Sixteen designs against a flagellar FliJ protein, one replacement at a time or two together

The target is the flagellar FliJ protein from Hypericibacter, or possibly one domain of it.

Target sequence: MSALDQLVRLHRWRLEEERRKMAELQRLAERLTDQIKTLDESLEREAVAVKENKTLEMARAFAAFADLARLRREKLARSQTDVNLRIEQARESVLETYRELEKYEQAHKTREDRKQADIRRRERIREDEIGMDLHRRRR

Starting binder sequence: MEALEEFSPEARELIRETFEFLVENNSKYGLRFFKLLIRALAGDEDAIEALRRFYRAMREDVRERRR

Predicted complex (target, then binder):
């Protein structure tokens, strides 16, 4: 296996791994979005409940619930920012690996085309030499 | 989180863990959690232990539904 063949295989492997990592990040981003939505919906539900039963205990419980939700939402938002940055970095890496793979694949094809052309040329020369030898011997 | 300052560090962590689990798993148990929180803030001495049992039961229910 030539060095060029090995470079093509290496970059195909890298591309597959980078695409897999990007897909994992995209699924994580979706989960984070869903968790924020669930959190916001839960806050609205409990806010309505407090308005329908305005006791001191309900107000204190909602204050605690809102604090839990605020802290969790901040953590989720920071995670979203980090994941979105990682997705952009992964997208850039996939594009770069794809471009490098195309370069190596084209170089490999060019080398194989030249190799086959040389083989055909050498076979024509050998065939011509055989023909010349046969002609010379009839003489 | 001034509302939760009256609780021990262990109780605050349990409350936080239970809430985070509910959010992460889109659990149907949100109303039960809120009712237990109301009890705890109203001074019910058994509410934290009830919350601990609730958390364990909720985790088992979620695990079974995913299998």
């Amino acid at each position: 296996m030539s060095a060029l063949d090995q470079l093509v295989r290496l970059h195909r492997w890298r591309l597959e791994e980078e695409r897999r990592k990007m897909a994992e990040l995209q699924r994580l981003a979706e989960r984070l979005t869903d968790q924020i939505k669930t959190l916001d919906e839960s806050l609205e539900r409990e806010a309505v409940a407090v308005k329908e039963n305005k006791t001191l205990e309900m107000a204190r419980a909602f204050a605690a619930f809102a604090d839990l939700a605020r802290l969790r939402r901040e953590k989720l938002a920071r995670s979203q920012t980090d994941v979105n940055l990682r997705i952009e970095q992964a997208r850039e890496s996939v594009l770069e690996t794809y471009r490098e793979l195309e370069k190596y694949e084209q170089a490999h094809k060019t080398r194989e085309d030249r190799k086959q052309a040389d083989i055909r040329r050498r076979e024509r020369i050998r065939e011509d030499e055989i023909g010349m030898d046969l002609h010379r011997r009839r003489r | 989180m001034e509302a939760l300052e009256e609780f021990s560090p262990e109780a605050r962590e349990l409350i936080r863990e239970t809430f985070e689990f509910l959010v992460e798993n889109n659990s149907k148990y949100g109303l039960r959690f809120f009712k237990l929180l109301i009890r705890a803030l109203a001074g019910d001495e058994d509410a934290i232990e009830a919350l601990r049992r609730f958390y364990r039961a909720m985790r088992e229910d979620v695990r079974e539904r995913r299998r």

The structures and effects described here were all computed, by comparing how a structure prediction model scored each interface, and nothing was measured in a laboratory.

The first design changed glutamate 24 to glutamine, near the end of the binder's first helix. The model had not placed the starting binder on the target with any confidence, so the old side chain had no dependable contacts to describe. The predicted effect of the replacement on binding, judged against the starting design, was a reduction. The new glutamine had no trustworthy contacts either. The two side chains are close in size, but glutamine lacks the negative charge, so a lost charge is the likeliest reason. The starting design stayed the best so far.

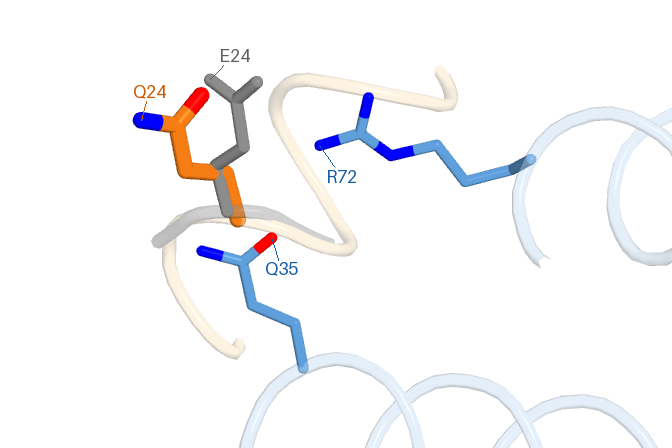
Close-up of glutamate 24 to glutamine, with the old side chain in gray, the new one in orange and the target's Gln35 and Arg72 in blue. Here and below, any dashes link polar atoms that lie close in one sampled model; the text follows the consensus of the predictions, so the two can differ.

The second design replaced asparagine 26 with aspartate, in the loop that follows the first helix. Again, the old residue had no reliable contacts. The replacement was predicted to leave affinity at parity with the starting design. It adds a negative charge to a side chain of nearly the same size, and the model seemed indifferent to that charge here. With no dependable placement, the contacts could not say why. The replacement was not carried forward.

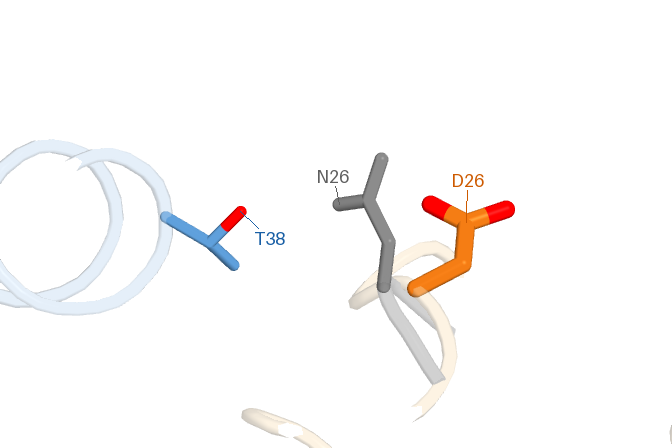
Close-up of asparagine 26 to aspartate, with the target's Thr38 drawn.

The third design made two replacements in the starting binder: phenylalanine 19 to isoleucine in the first helix, and phenylalanine 34 to tyrosine in the second. Neither phenylalanine had a contact that could be trusted. Against the target, the double variant was predicted to perform worse than the best design so far. One replacement removed an aromatic ring and the other added a polar hydroxyl to one. Either could have done the harm, and this design alone could not separate them. Both were dropped.

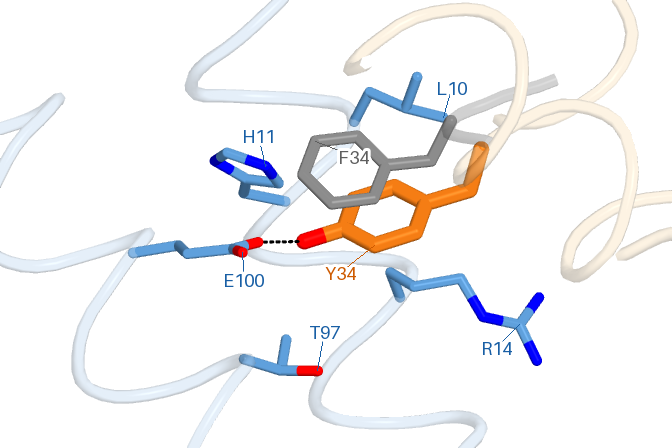
Close-up of phenylalanine 34 to tyrosine, with the old binder laid onto the new pose and the target's Leu10, His11, Arg14, Thr97 and Glu100 drawn.

The fourth design changed alanine 3 to leucine, in the loop at the start of the binder. Alanine is among the smallest side chains, and its surroundings were still uncertain. Given this replacement, binding was predicted to drop below that of the best design so far. Leucine offers more greasy surface, which often helps an interface, but it also needs more room. Its extra bulk may have been unwelcome here, though no confident contact confirmed that. Alanine 3 was kept.

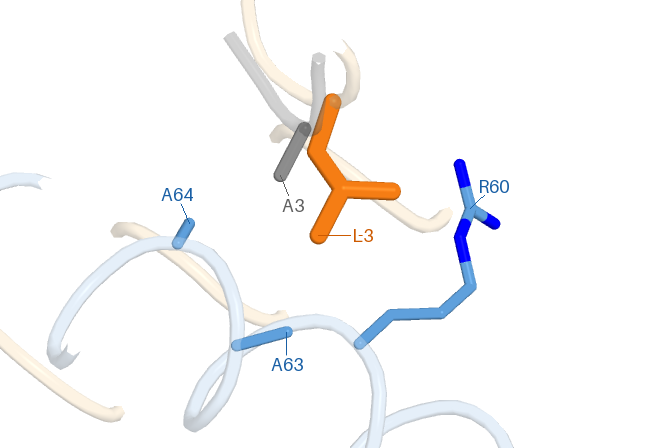
Close-up of alanine 3 to leucine, with the target's Arg60, Ala63 and Ala64 drawn.

The fifth design replaced glutamate 2 with glycine, one position earlier in the same loop. This removed the whole side chain, charge included, from a residue with no dependable contacts. The predicted effect on binding, judged against the best design so far, was neutral. The simplest inference is that the glutamate side chain was contributing little. Glycine offered no gain, and the starting sequence was retained.

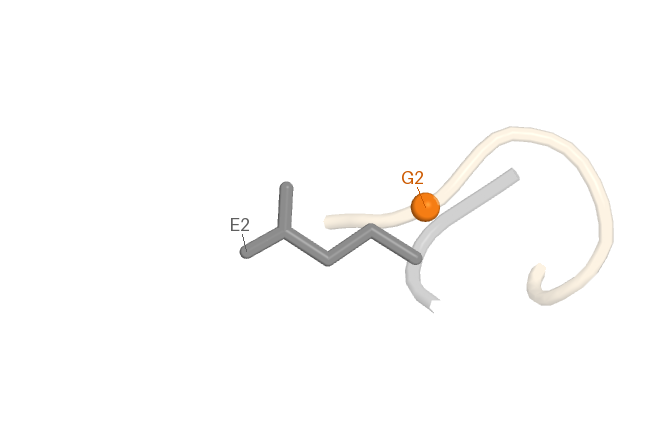
Close-up of glutamate 2 to glycine, where no target residue is close enough to be drawn.

The sixth design returned to phenylalanine 19 in the first helix and changed it to leucine, this time with nothing else altered. The old residue's contacts were as uncertain as before. The variant was predicted to lose affinity relative to the best design so far. Leucine is still hydrophobic, so greasiness alone did not seem to be enough. The loss of the larger, flat aromatic ring is a reasonable explanation, and it fits the earlier design that carried isoleucine here. Phenylalanine 19 stayed.

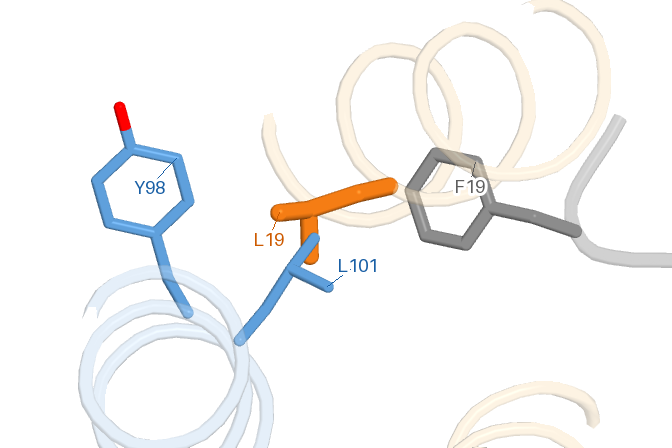
Close-up of phenylalanine 19 to leucine, with the old binder laid onto the new pose and the target's Tyr98 and Leu101 drawn.

The seventh design tried leucine in place of glutamate 2, in the opening loop. It swapped a charged side chain for a hydrophobic one, again with no reliable contacts beforehand. Against the target, the variant was predicted to perform worse than the best design so far. Since glycine had been tolerated at this position, losing the charge is unlikely to be the whole story. The greasy side chain itself may have been the problem, but the contacts did not show how. The change was not kept.

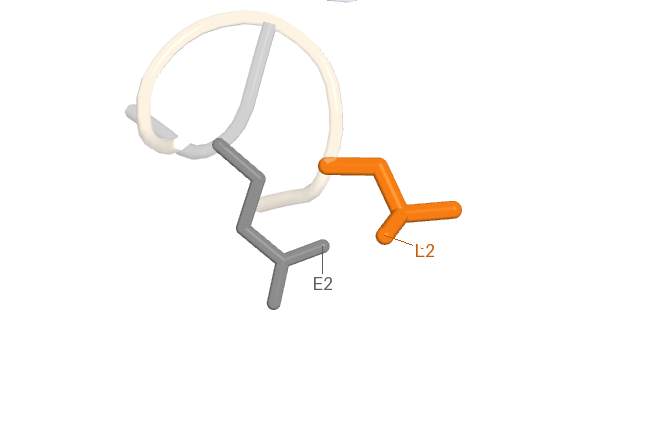
Close-up of glutamate 2 to leucine, with the old binder laid onto the new pose and no target residue close enough to be drawn.

The eighth design combined leucine 4 to methionine, in the opening loop, with phenylalanine 19 to alanine, in the first helix. Neither original residue had a trustworthy contact. With both replacements in place, binding was predicted to drop relative to the best design so far. Alanine removes nearly all of the phenylalanine's bulk, which agrees with the losses seen when that residue was altered before. Even so, the methionine was never tested alone, so its share is unknown. Both changes were set aside.

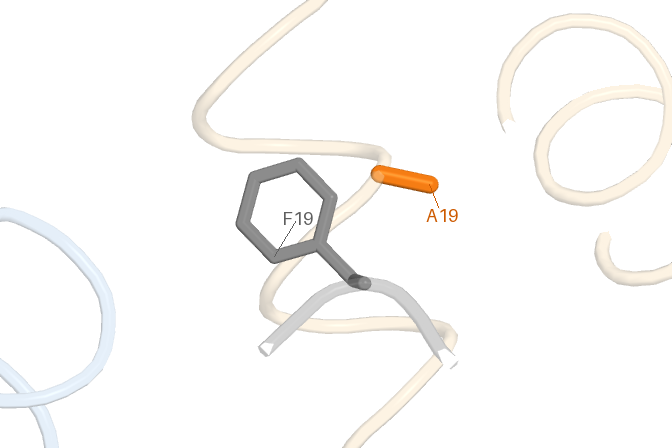
Close-up of phenylalanine 19 to alanine, with the old binder laid onto the new pose and no target residue close enough to be drawn.

The ninth design changed glutamate 2 to aspartate, which keeps the negative charge on a shorter side chain. The old residue still had no dependable contacts. The predicted effect on binding, compared with the best design so far, was neutral. Together with the glycine result, this suggests that neither the length nor the charge of the side chain mattered much at this position. The glutamate remained.

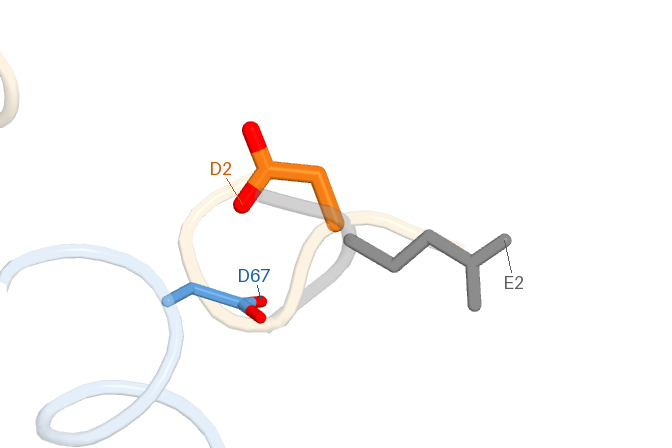
Close-up of glutamate 2 to aspartate, with the target's Asp67 drawn.

The tenth design replaced leucine 37 with phenylalanine, in the binder's second helix. Both side chains are hydrophobic, but the new one is larger and aromatic. The leucine's contacts could not yet be read with confidence. The variant was predicted to lose affinity against the best design so far. A larger ring may not have fitted where leucine did, although the uncertain placement left that as a guess. Leucine 37 was kept.

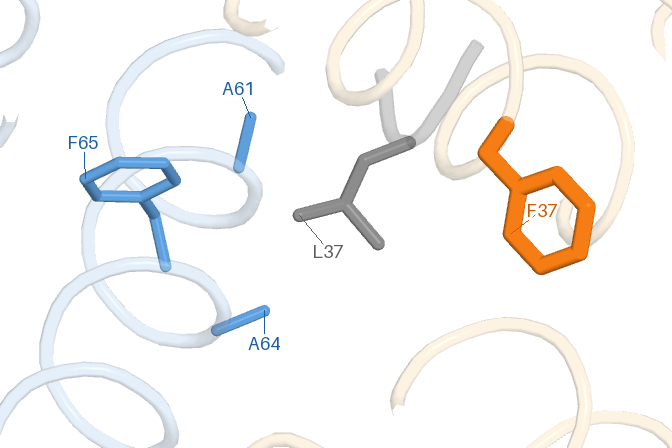
Close-up of leucine 37 to phenylalanine, with the target's Ala61, Ala64 and Phe65 drawn.

The eleventh design went back to alanine 3, in the opening loop, and changed it to tyrosine, a much larger aromatic side chain with a polar hydroxyl. The alanine had no dependable contacts. Against the target, the variant was predicted to perform worse than the best design so far. Leucine had also failed here, and what the two share is size, so a limit on bulk would account for both. Alanine 3 stayed in place.

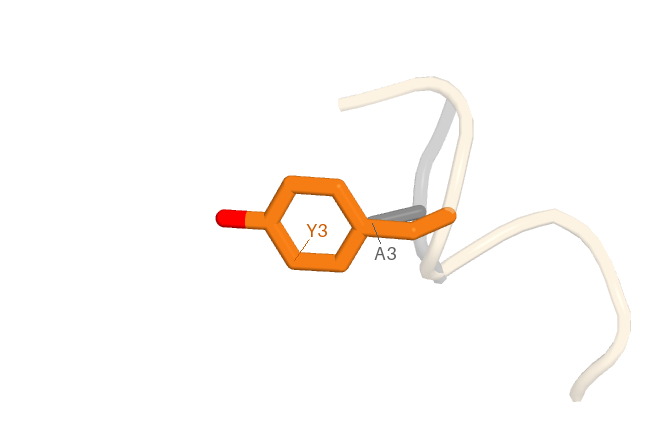
Close-up of alanine 3 to tyrosine, with the old binder laid onto the new pose and no target residue close enough to be drawn.

The twelfth design replaced glutamate 6 with isoleucine, still within the opening loop. A negatively charged side chain gave way to a hydrophobic one, with no reliable contacts on either side of the change. Binding was predicted to stay level with the best design so far. Any charge interaction that was lost may have been offset by the greasy replacement, but the contacts did not settle the question. The glutamate was retained.

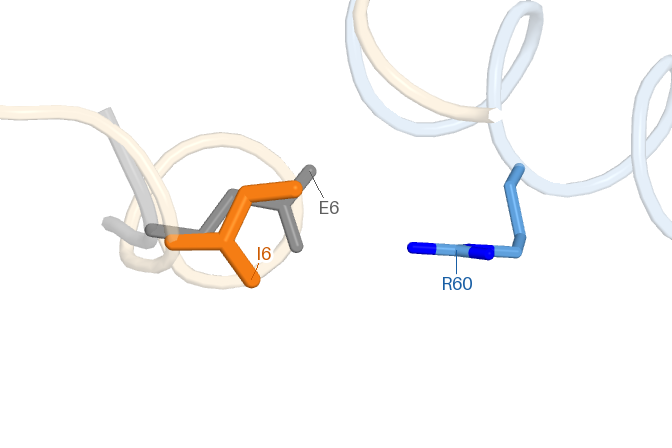
Close-up of glutamate 6 to isoleucine, with the target's Arg60 drawn.

The thirteenth design changed leucine 41 to phenylalanine, near the end of the second helix. The starting sequence was still the best so far, and its leucine had no trustworthy contacts. The predicted effect of the replacement on binding was a large improvement. The model now placed the binder confidently, with phenylalanine 41 lying against the target's Arg60, Ala61 and Ala64. The broad ring probably covers the small alanines, and the greasy part of the arginine, better than leucine could. This replacement was carried forward.

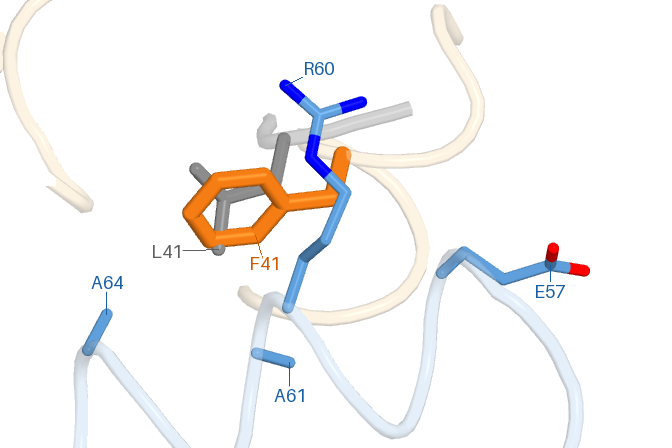
Close-up of leucine 41 to phenylalanine, with the target's Glu57, Arg60, Ala61 and Ala64 drawn.

The fourteenth design, built on that binder, paired alanine 3 to leucine with glutamate 24 to asparagine. The old contacts were now readable: alanine 3 sat against the target's Ala63 and Ala64, and glutamate 24 formed a salt bridge with its Arg72. The pair was predicted to bring a large loss of affinity against the best design so far. The confident placement vanished, and with it any dependable contacts for the new residues. Added bulk in the loop and the lost charge opposite Arg72 are both plausible causes, but the pair cannot divide the blame. Neither change was kept.

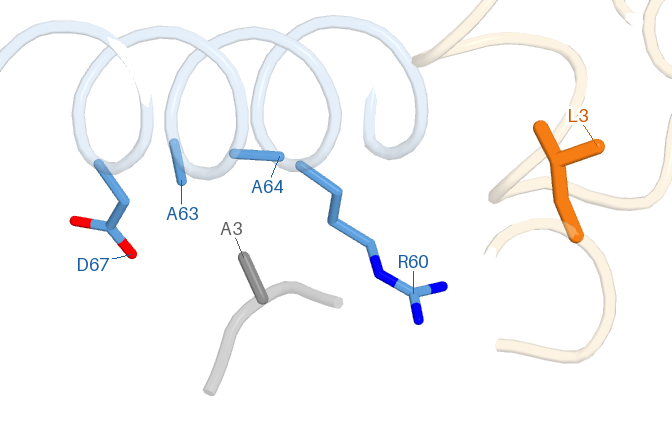
Close-up of alanine 3 to leucine, with the variant laid onto the earlier design's pose and the target's Arg60, Ala63, Ala64 and Asp67 drawn.

The fifteenth design replaced valine 23 with phenylalanine, in the first helix. The valine had made only slight contact with the target's Gln35, Leu39, Arg72 and Leu76. Against the target, the variant was predicted to perform better than the best design so far. Phenylalanine 23 nestled against Thr38, Leu39, Ser42, Phe65 and Arg72, and the binder's glutamate 20 gained a salt bridge with Arg72. The larger hydrophobic surface is the likely reason. This replacement joined phenylalanine 41 in the best design so far.

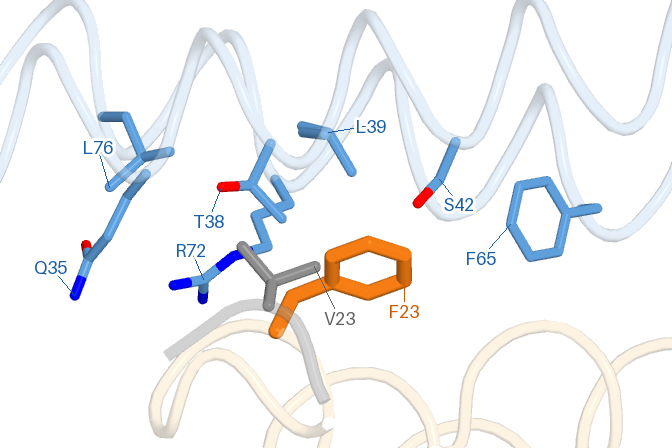
Close-up of valine 23 to phenylalanine, with the target's Gln35, Thr38, Leu39, Ser42, Phe65, Arg72 and Leu76 drawn.

The sixteenth design combined glutamate 24 to aspartate, in the first helix, with glycine 30 to valine, at the start of the second. In the binder it was built on, glutamate 24 touched the target only through a backbone hydrogen bond to Gln35, while glycine 30 just grazed Glu46. With both replacements, binding was predicted to rise above the best design so far. Aspartate 24 formed a salt bridge with the target's Arg72, valine 30 rested on Phe65, and the binder's methionine 1 gained contact with Leu71. Opposite charges and added hydrophobic surface could each have helped, but their shares were not separated. Both were carried forward.

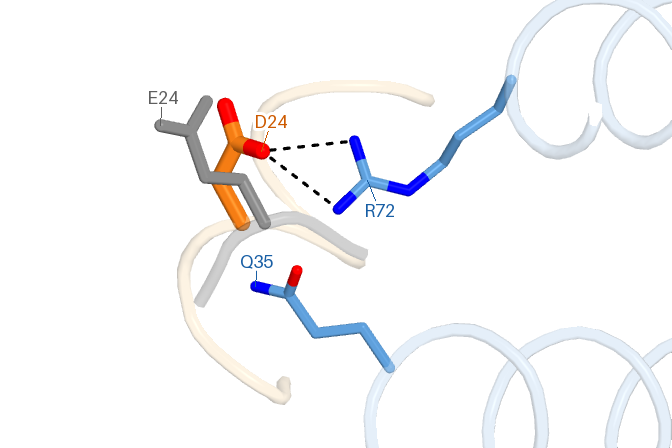
Close-up of glutamate 24 to aspartate, with the target's Gln35 and Arg72 drawn.

This last design was the best overall, and was predicted to be far better than the starting binder. It carries four replacements: valine 23 to phenylalanine, glutamate 24 to aspartate, glycine 30 to valine and leucine 41 to phenylalanine.

Final binder sequence: MEALEEFSPEARELIRETFEFLFDNNSKYVLRFFKLLIRAFAGDEDAIEALRRFYRAMREDVRERRR

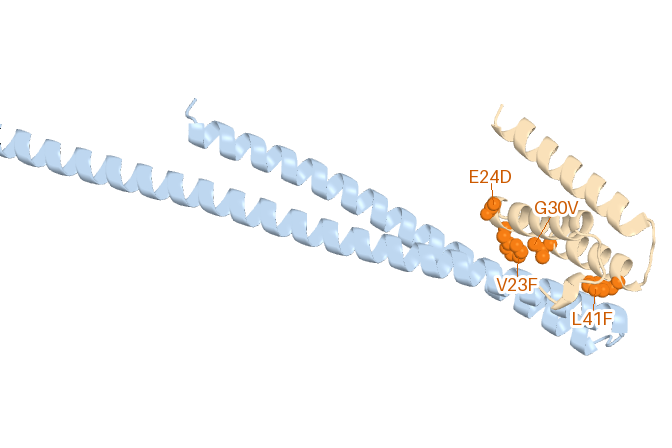
The whole final complex, with the target in pale blue, the binder in pale orange and the side chains that differ from the start shown as orange spheres.

What the predictions favor for this target is a binder that covers a greasy strip along its helices and answers the positive charges beside it. On the target, Phe65 is central to that strip, touched in the final model by the binder's phenylalanines 19, 23, 33 and 34 and by valine 30. Leu39, Ala61, Ala64 and Leu68 extend it.

Positions 23 and 41 of the binder called for a large aromatic side chain, and phenylalanine helped at each when tested alone. Position 19 also favored phenylalanine: leucine alone was worse, and isoleucine and alanine were worse in designs that carried a second change. Size was not welcome everywhere, though. Position 37, which rests on the target's Ala61, did better with leucine than with phenylalanine. Position 3, against Ala63 and Ala64, favored alanine over leucine or tyrosine.

Near the target's Arg72, a negative charge looks worth keeping. Glutamine at position 24 was worse, asparagine was much worse alongside a second change, and aspartate appeared in the best design, though never by itself. Glutamate 20 is modelled in salt bridges with both Arg72 and Lys75. Glutamate 6 pairs with Arg60 in the final model, but isoleucine there had been level in the starting binder, so its value is uncertain. Valine at position 30 looks promising against Phe65, with the same doubt as its partner, aspartate 24.

The things to avoid are bulk at position 3, smaller side chains at position 19, loss of the negative charge at position 24, and leucine at position 2, where glycine and aspartate made no real difference.